Mutating a minibinder against Immunity protein 22

The target is Immunity protein 22 from Bacillales.

Target sequence: MRNVVTVWGTTLQSADELADFLTPVYDEDGEVIPSGFLTASGLEWVDEDFFEVHEVQDAEARADFFMYLENEYAMNATLDRKEWPEKLTEEIGKYPHVILLYGNESRYGPINEKLFDLTEGGQEKDSPLVLLAKLVFETEER

Starting binder: SPPPPPPFRLILEGDQIDVIDRHGHPVEIRDVRIEDPDTITAIVTSRDGPGTLYEYTIRFERRGDRFHRAEQSAVQIQ

Computed backbone of the complex, before any changes:
């Protein structure tokens, strides 16, 4: 099954700012008011339950984050760490936090499929988000 | 700092309740409890990348037209 994980650097500093940035608001009719993440990423809709936020400000936190990615993806998802975008490994230290957003083509309930079509590049200088990586890989049901 | 808890999605189809992980795979459900029409608690097991087995207790709450994770805890069981 095809999967994607997107890794986003963010200049947001606090847990409260991050929570507000990622959380949509629903009106009385159940319609979503776009979150700051949707506005900055250009995505129309995401399942916000598939966000992860990682602190990467200090070197220990960054090392823990890279070990997390390696343990989950390099060995078990057939995605070699050597193939990770150089932007991810070179630029992550500029950001206090990274946001992960997951997507897949599961027949049990596809998740954030538009991430497969996401194109890298073109981030505005003053954007609160920078796309650092789009990792596409295969998983097997077990 | 500890890693954030992994995502899970609740699937409701008629009377059937399933849970899928962040990679789109169904997980083994140990228990499901409908607390009220807007709250469902699931206990599931799943392995991480290195193969460590965890039991997750997940409370899903309805917000708008969907259920969302409200609380999640984990216990290592292997």
């Amino acid at each position: 099954m095809r999967n994607v994980v997107t890794v986003w650097g963010t200049t947001l500093q606090s847990a409260d700012e991050l929570a507000d940035f990622l959380t949509p608001v629903y009106d009385e009719d159940g319609e979503v008011i776009p979150s700051g993440f949707l506005t900055a990423s250009g995505l129309e809709w995401v399942d916000e339950d598939f966000f992860e936020v990682h602190e990467v400000q200090d070197a220990e936190a960054r090392a823990d984050f890279f070990m997390y990615l390696e343990n989950e993806y390099a060995m078990n998802a057939t995605l070699d760490r050597k193939e990770w975008p150089e932007k991810l490994t070179e630029e992550i230290g500029k950001y206090p936090h990274v946001i992960l957003l997951y997507g897949n083509e599961s027949r049990y309930g596809p998740i954030n499929e538009k991430l497969f079509d996401l194109t890298e590049g073109g981030q505005e200088k003053d954007s609160p988000l920078v796309l650092l990586a789009k990792l596409v890989f295969e998983t097997e049901e077990r | 700092s500890p890693p954030p808890p992994p995502p899970f999605r609740l699937i409701l189809e008629g009377d059937q309740i399933d849970v899928i992980d962040r990679h789109g795979h169904p997980v083994e459900i140990r228990d499901v409890r409908i607390e009220d029409p807007d709250t469902i608690t699931a206990i599931v097991t799943s392995r991480d990348g290195p193969g460590t087995l965890y039991e997750y207790t997940i409370r899903f709450e309805r917000r708008g037209d969907r259920f969302h994770r409200a609380e999640q805890s984990a216990v290592q069981i292997q």

Every structure and binding outcome here comes from computation, not from experiment.

1. The first mutant adds F8K and R66K to the starting binder, our initial parent. F8, in a loop, only grazes the target's D49 and F50, while R66, on a strand, rests against target W45 and forms a salt bridge with D47. The pair is predicted to diminish binding and is dropped. K8 makes no stable contact, K66 loses the salt bridge, and binder R9 no longer hydrogen-bonds to the target backbone at G109 and P110. These lost polar contacts may explain the result, though neither mutation can be blamed alone.

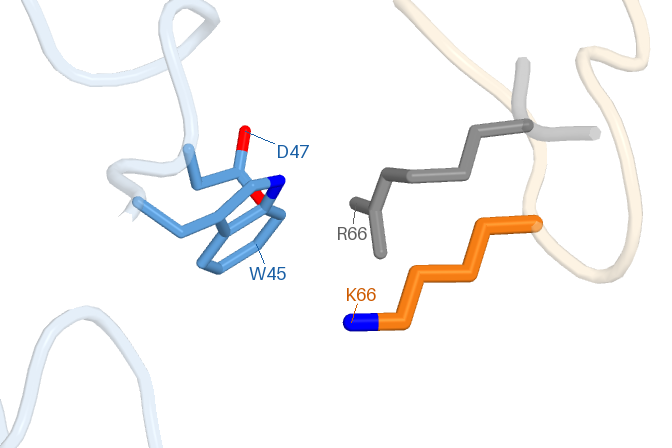
R66K beside target W45 and D47, with the old side chain in gray, the new one in orange and target residues in blue. Dashes in these pictures mark polar contacts in a single prediction; the discussion ignores those that don't recur across predictions.

2. H23F and P26L change the same binder loop. H23 sits among target N3, Y73, Y102, F137 and T139, hydrogen-bonding to N3 through side chain and backbone, and P26 leans on target Y108. Predicted binding is essentially unchanged, so the parent stays. F23 gives up the side-chain hydrogen bond but keeps its neighbors and adds target N76, while L26 still meets Y108. This largely aromatic pocket seems to accept either ring at position 23.

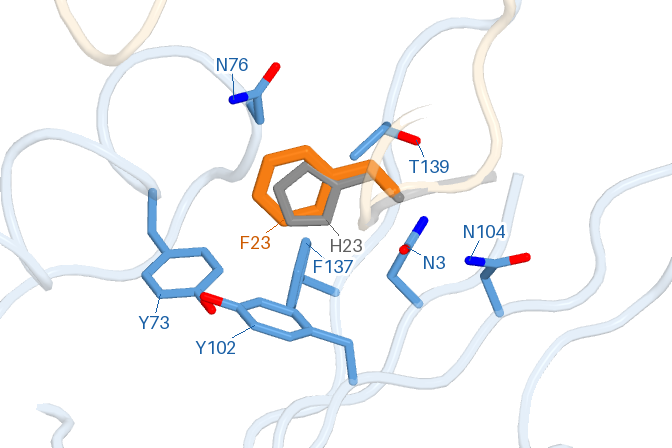
H23F among target N3, Y73, N76, Y102, F137 and T139.

3. P3A shortens a residue near the binder's N terminus that lies against target Y68. The mutation is predicted to be neutral and is not kept. Alanine only brushes the tyrosine, suggesting that this contact contributes little.

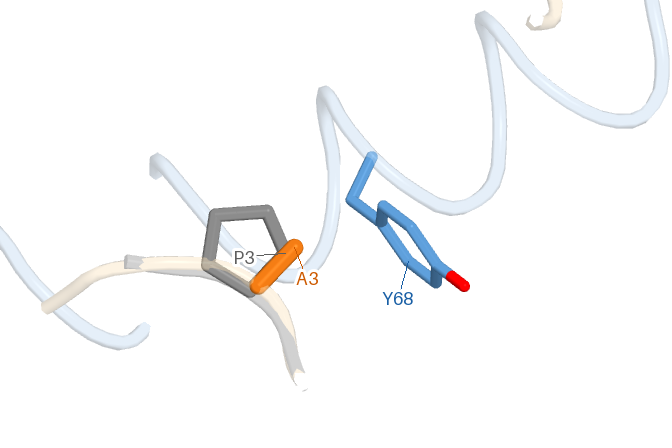
P3A next to target Y68.

4. Next come R22Q and D48S. The binder's loop residue R22 forms salt bridges with target E52 and E72, hydrogen-bonds to Y68 and Y102, and touches F50. Binder D48, on a strand, holds its negative charge near E72. Predicted binding is about the same, and the parent is retained. Both Q22 and S48 hydrogen-bond to E72, so these bonds and the relief of charge repulsion may offset the lost salt bridges.

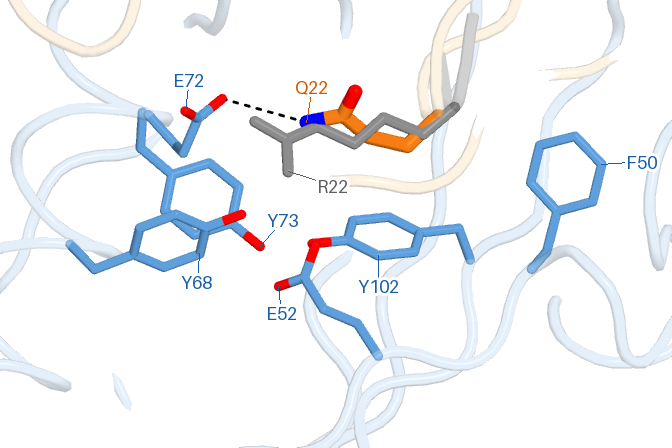
R22Q with target F50, E52, Y68, E72, Y73 and Y102.

5. This mutant combines I11V, at a strand position just within reach of target Y108, with P50D, at a loop position against target N71. It is predicted to bind more tightly and becomes the parent. Both new residues make much the same contacts as the old ones. Elsewhere, binder D18 gains contact with Y108, while some packing by binder I20, R22 and H25 is lost. The contacts offer no clear explanation for the gain.

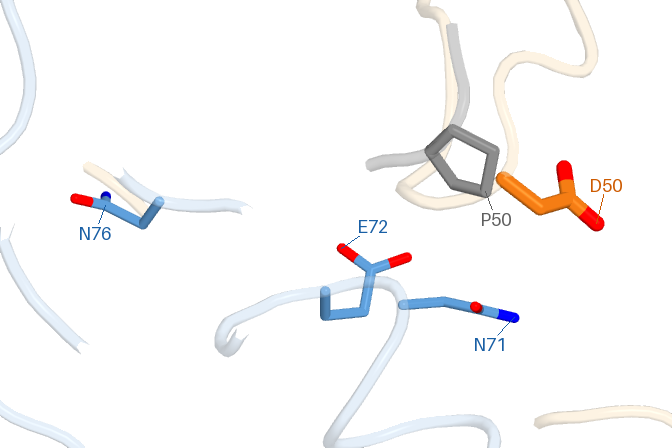
P50D near target N71, E72 and N76.

6. P26V replaces the loop proline that rests on target Y108. The swap is predicted to be harmless but brings no gain, so it is left behind. Valine also contacts Y108, whose ring appears to accommodate several nonpolar partners.

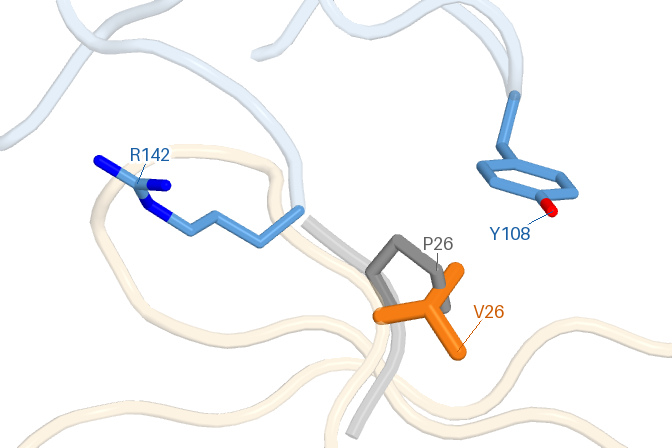
P26V with target Y108 and R142.

7. S1E and R22M arrive together. The backbone of the binder's terminal S1 hydrogen-bonds to target D64, and R22 pairs with target E52 and E72. Predicted binding is sharply reduced, and the mutant is discarded. It cannot be placed reliably on the target, so its contacts are unknown. Removing a positive charge from an acidic patch is a plausible cause, but S1E may contribute too.

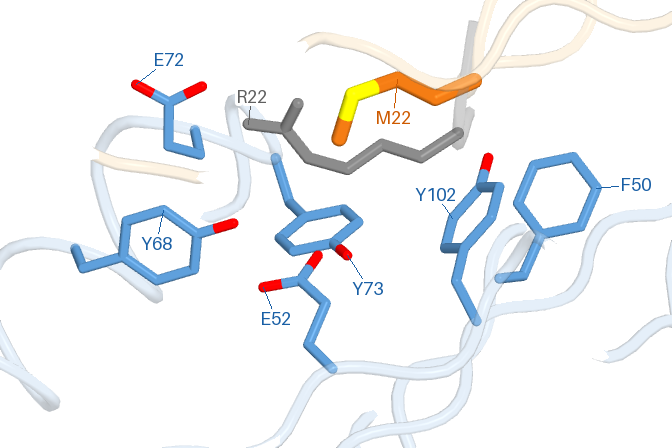
R22M and target F50, E52, Y68, E72, Y73 and Y102.

8. P26L returns, now with R69K. P26 touches target Y108, and the binder's strand residue R69 hydrogen-bonds to target D49 through both backbone and side chain. The combination is predicted to boost binding and is carried forward. L26 stays on Y108, and K69 keeps the backbone bond while losing the side-chain one. Binder I20 also regains contact with target I111, and binder H23 gains a hydrogen bond to target Y73. A better-seated loop may be the reason, although neither mutation is tested alone.

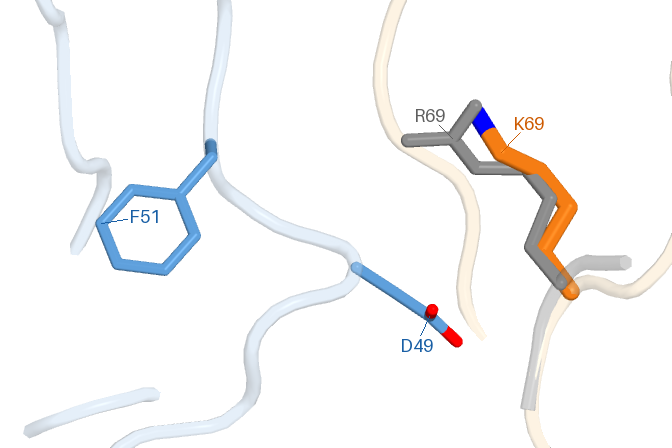
R69K beside target D49 and F51.

9. R22M is now made by itself. In this parent, R22 forms salt bridges with target E52 and E72, hydrogen-bonds to Y68 and lies against F50 and Y102. The mutant is predicted to bind more weakly and is set aside. Methionine touches E72 and Y102 and preserves a backbone hydrogen bond to target N104, but loses the polar side-chain contacts. Together with the tolerated glutamine in mutant 4, this suggests that the site favors a hydrogen-bond donor.

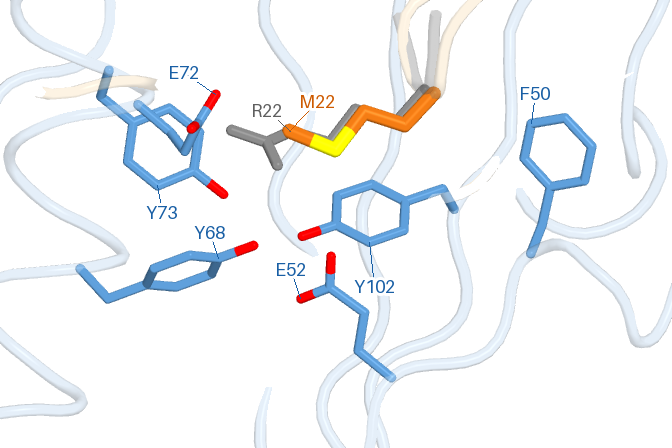
R22M amid target F50, E52, Y68, E72, Y73 and Y102.

10. H25N alters a loop histidine that contacts target M1, T139 and E140 and hydrogen-bonds to T139. This is predicted to be deleterious, so H25 stays. Asparagine instead bonds to the target backbone at E140 and R142, and binder H23 loses its bond to target Y73. Contacts with the very end of the target chain may be a poor substitute for the ring's fit against M1 and T139.

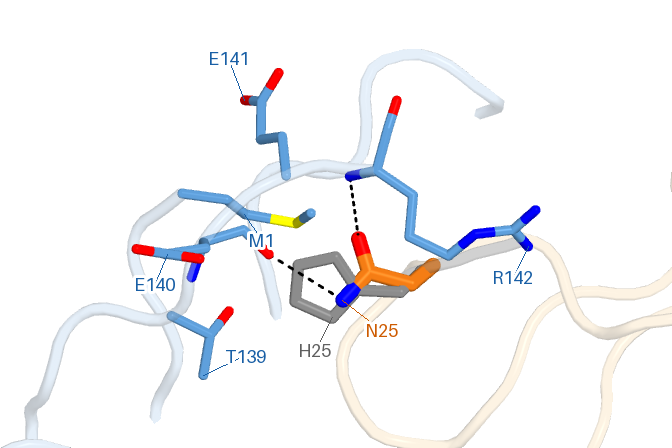
H25N with target M1, T139, E140, E141 and R142.

11. P6R changes a proline in the binder's N-terminal loop that only skims target E52. Predicted binding is improved, making this mutant the parent. R6 lies along target E52 and Y68 and takes over the E52 salt bridge from binder R22, which keeps its bridge to target E72. Giving each glutamate its own arginine, with extra packing, probably accounts for the gain.

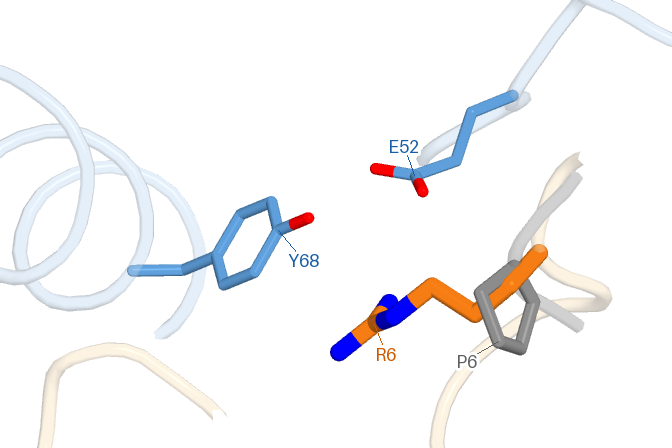
P6R beside target E52 and Y68.

12. H23L and H25R replace both loop histidines. H23 nestles among target N3, Y73, Y102 and F137, while H25 meets target M1 and T139. The pair is predicted to be harmful and is not adopted. L23 retains contact with N3 and F137 but loses the tyrosines and its hydrogen bonds, and R25 lands near the positively charged target R142. A poorer fit in the pocket and charge repulsion could both play a part.

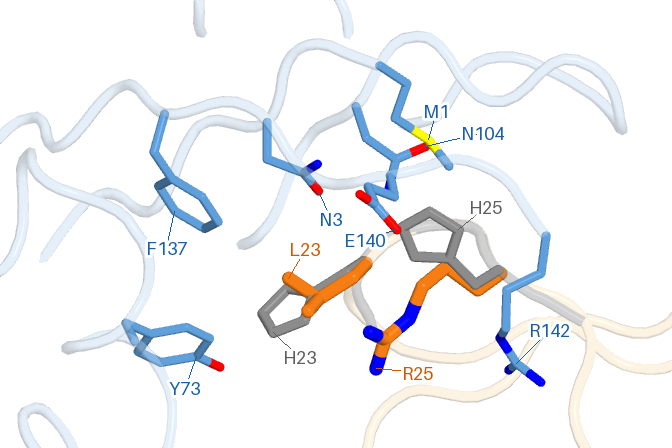
H23L and H25R with target M1, N3, Y73, N104, F137, E140 and R142.

13. I20E puts an acid at a strand position that leans on target Y108. Predicted binding is effectively unchanged, and the parent stands. E20 keeps that contact and hydrogen-bonds to target S106. Binder R9 also bonds to S106 but loses its salt bridge with target D47, and binder G24 lets go of S106. The gains and losses appear to cancel.

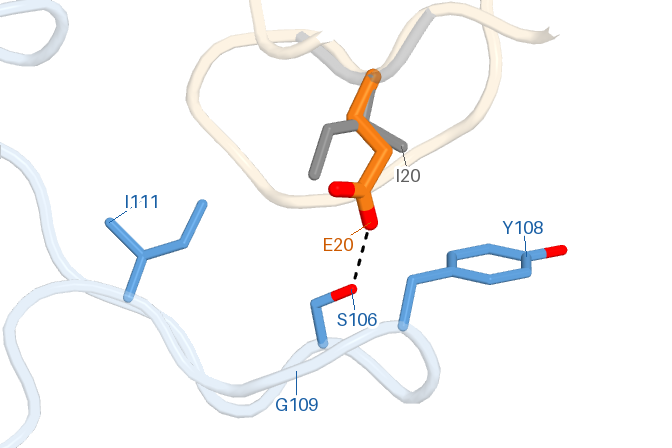
I20E near target S106, Y108, G109 and I111.

14. R66V and K69L remove positive charges from one binder strand. R66 pairs with target D47, and K69 touches target D49 and bonds to it through the backbone. The mutations are predicted to be neutral and are not kept. V66 has no lasting contact, while L69 does what lysine did, as one might expect for a backbone bond. The R66 salt bridge thus looks dispensable here, hinting that its loss was not the whole story in mutant 1.

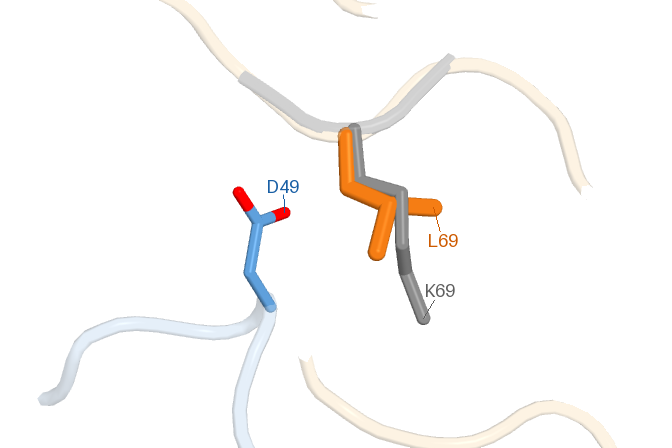
K69L next to target D49.

15. D21E and V27E flank the binder's histidine-bearing loop segment. D21 makes only glancing contact with target F50, and V27 has no consistent target partner. The mutant is predicted to bind far more weakly and is rejected. Neither glutamate engages the target steadily, yet binder R6 trades its salt bridge with target E52 for one with E72, and binder P4 leaves target H54. The effect may be indirect, perhaps through loop shape, but the contacts do not establish a cause.

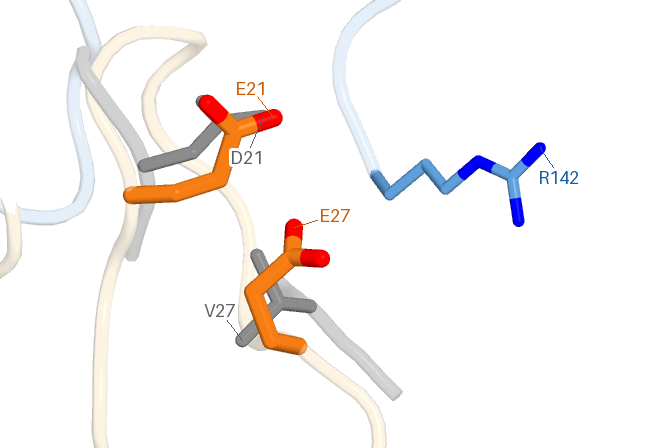
D21E and V27E with target R142.

16. P7F and E28P both fall in binder loops. P7 sits against target F50 and Y102, whereas E28 makes no stable target contact. Together they are predicted to diminish binding greatly, and neither is retained. F7 lies against target D49, F51 and E52 instead, and binder P4 again loses target H54. The large ring may not fit the proline's niche, or P28 may distort the backbone.

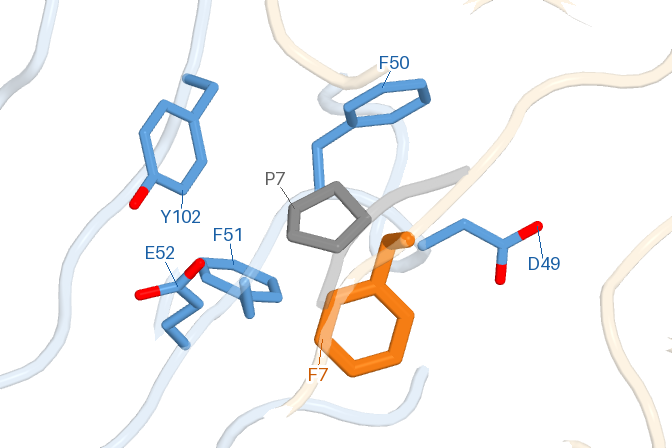
P7F among target D49, F50, F51, E52 and Y102.

17. D48L replaces the strand aspartate that sits near the like-charged target E72. Predicted binding is about the same, so the parent remains. Leucine only lightly touches target Y68 and E72, and binder R22 loses its hydrogen bond to Y68. Either the repulsion is mild or that loss offsets its removal.

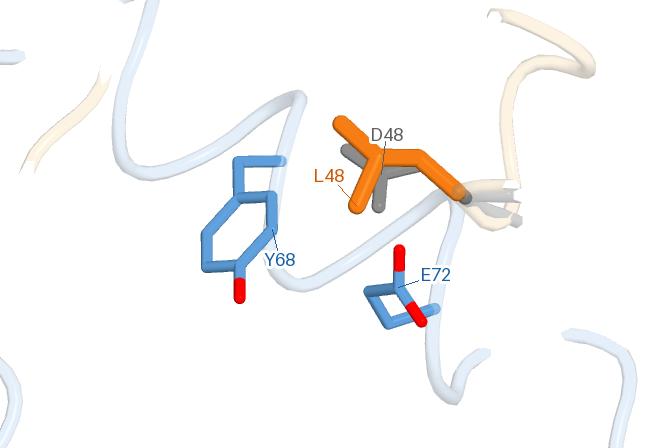
D48L near target Y68 and E72.

The best design is mutant 11, which carries P6R, I11V, P26L, P50D and R69K. Its interface is modelled with confidence, and it is predicted to bind far more tightly than the starting binder.

Final binder: SPPPPRPFRLVLEGDQIDVIDRHGHLVEIRDVRIEDPDTITAIVTSRDGDGTLYEYTIRFERRGDRFHKAEQSAVQIQ

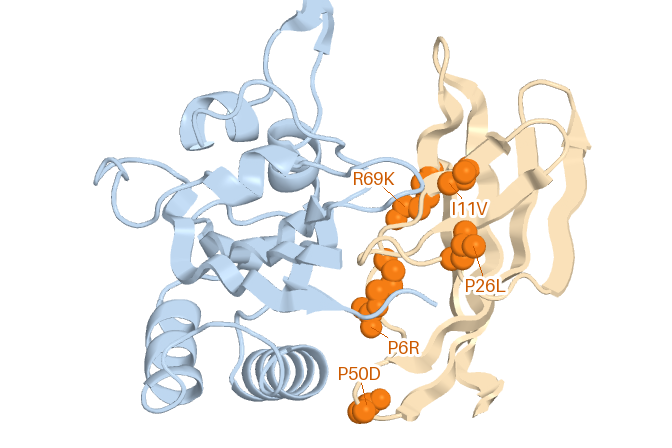
The final complex, with the target in pale blue, the binder in pale orange and side chains that differ from the start as orange spheres.

The predictions favor a binder that meets the target's E52 and E72 with arginines at positions 6 and 22. Glutamine at 22 is tolerated alongside D48S, but methionine is disfavored. They also favor a ring at binder position 23, histidine or phenylalanine, for the pocket lined by target Y73, Y102 and F137, and histidine at 25 against target M1 and T139. Target Y108 accepts several nonpolar side chains at binder position 26, and binder positions 3, 20, 48 and 69 have room to vary, with 69 apparently working mainly through its backbone.

The changes to avoid, on these predictions, are stripping the polar contacts from binder position 22 and replacing the loop histidines with side chains that lack a ring. The largest predicted losses come from paired mutations, so their causes are less certain, but they argue for keeping the compact proline at binder position 7 and leaving the binder's D21, V27 and E28 alone, even though these last residues hardly contact the target.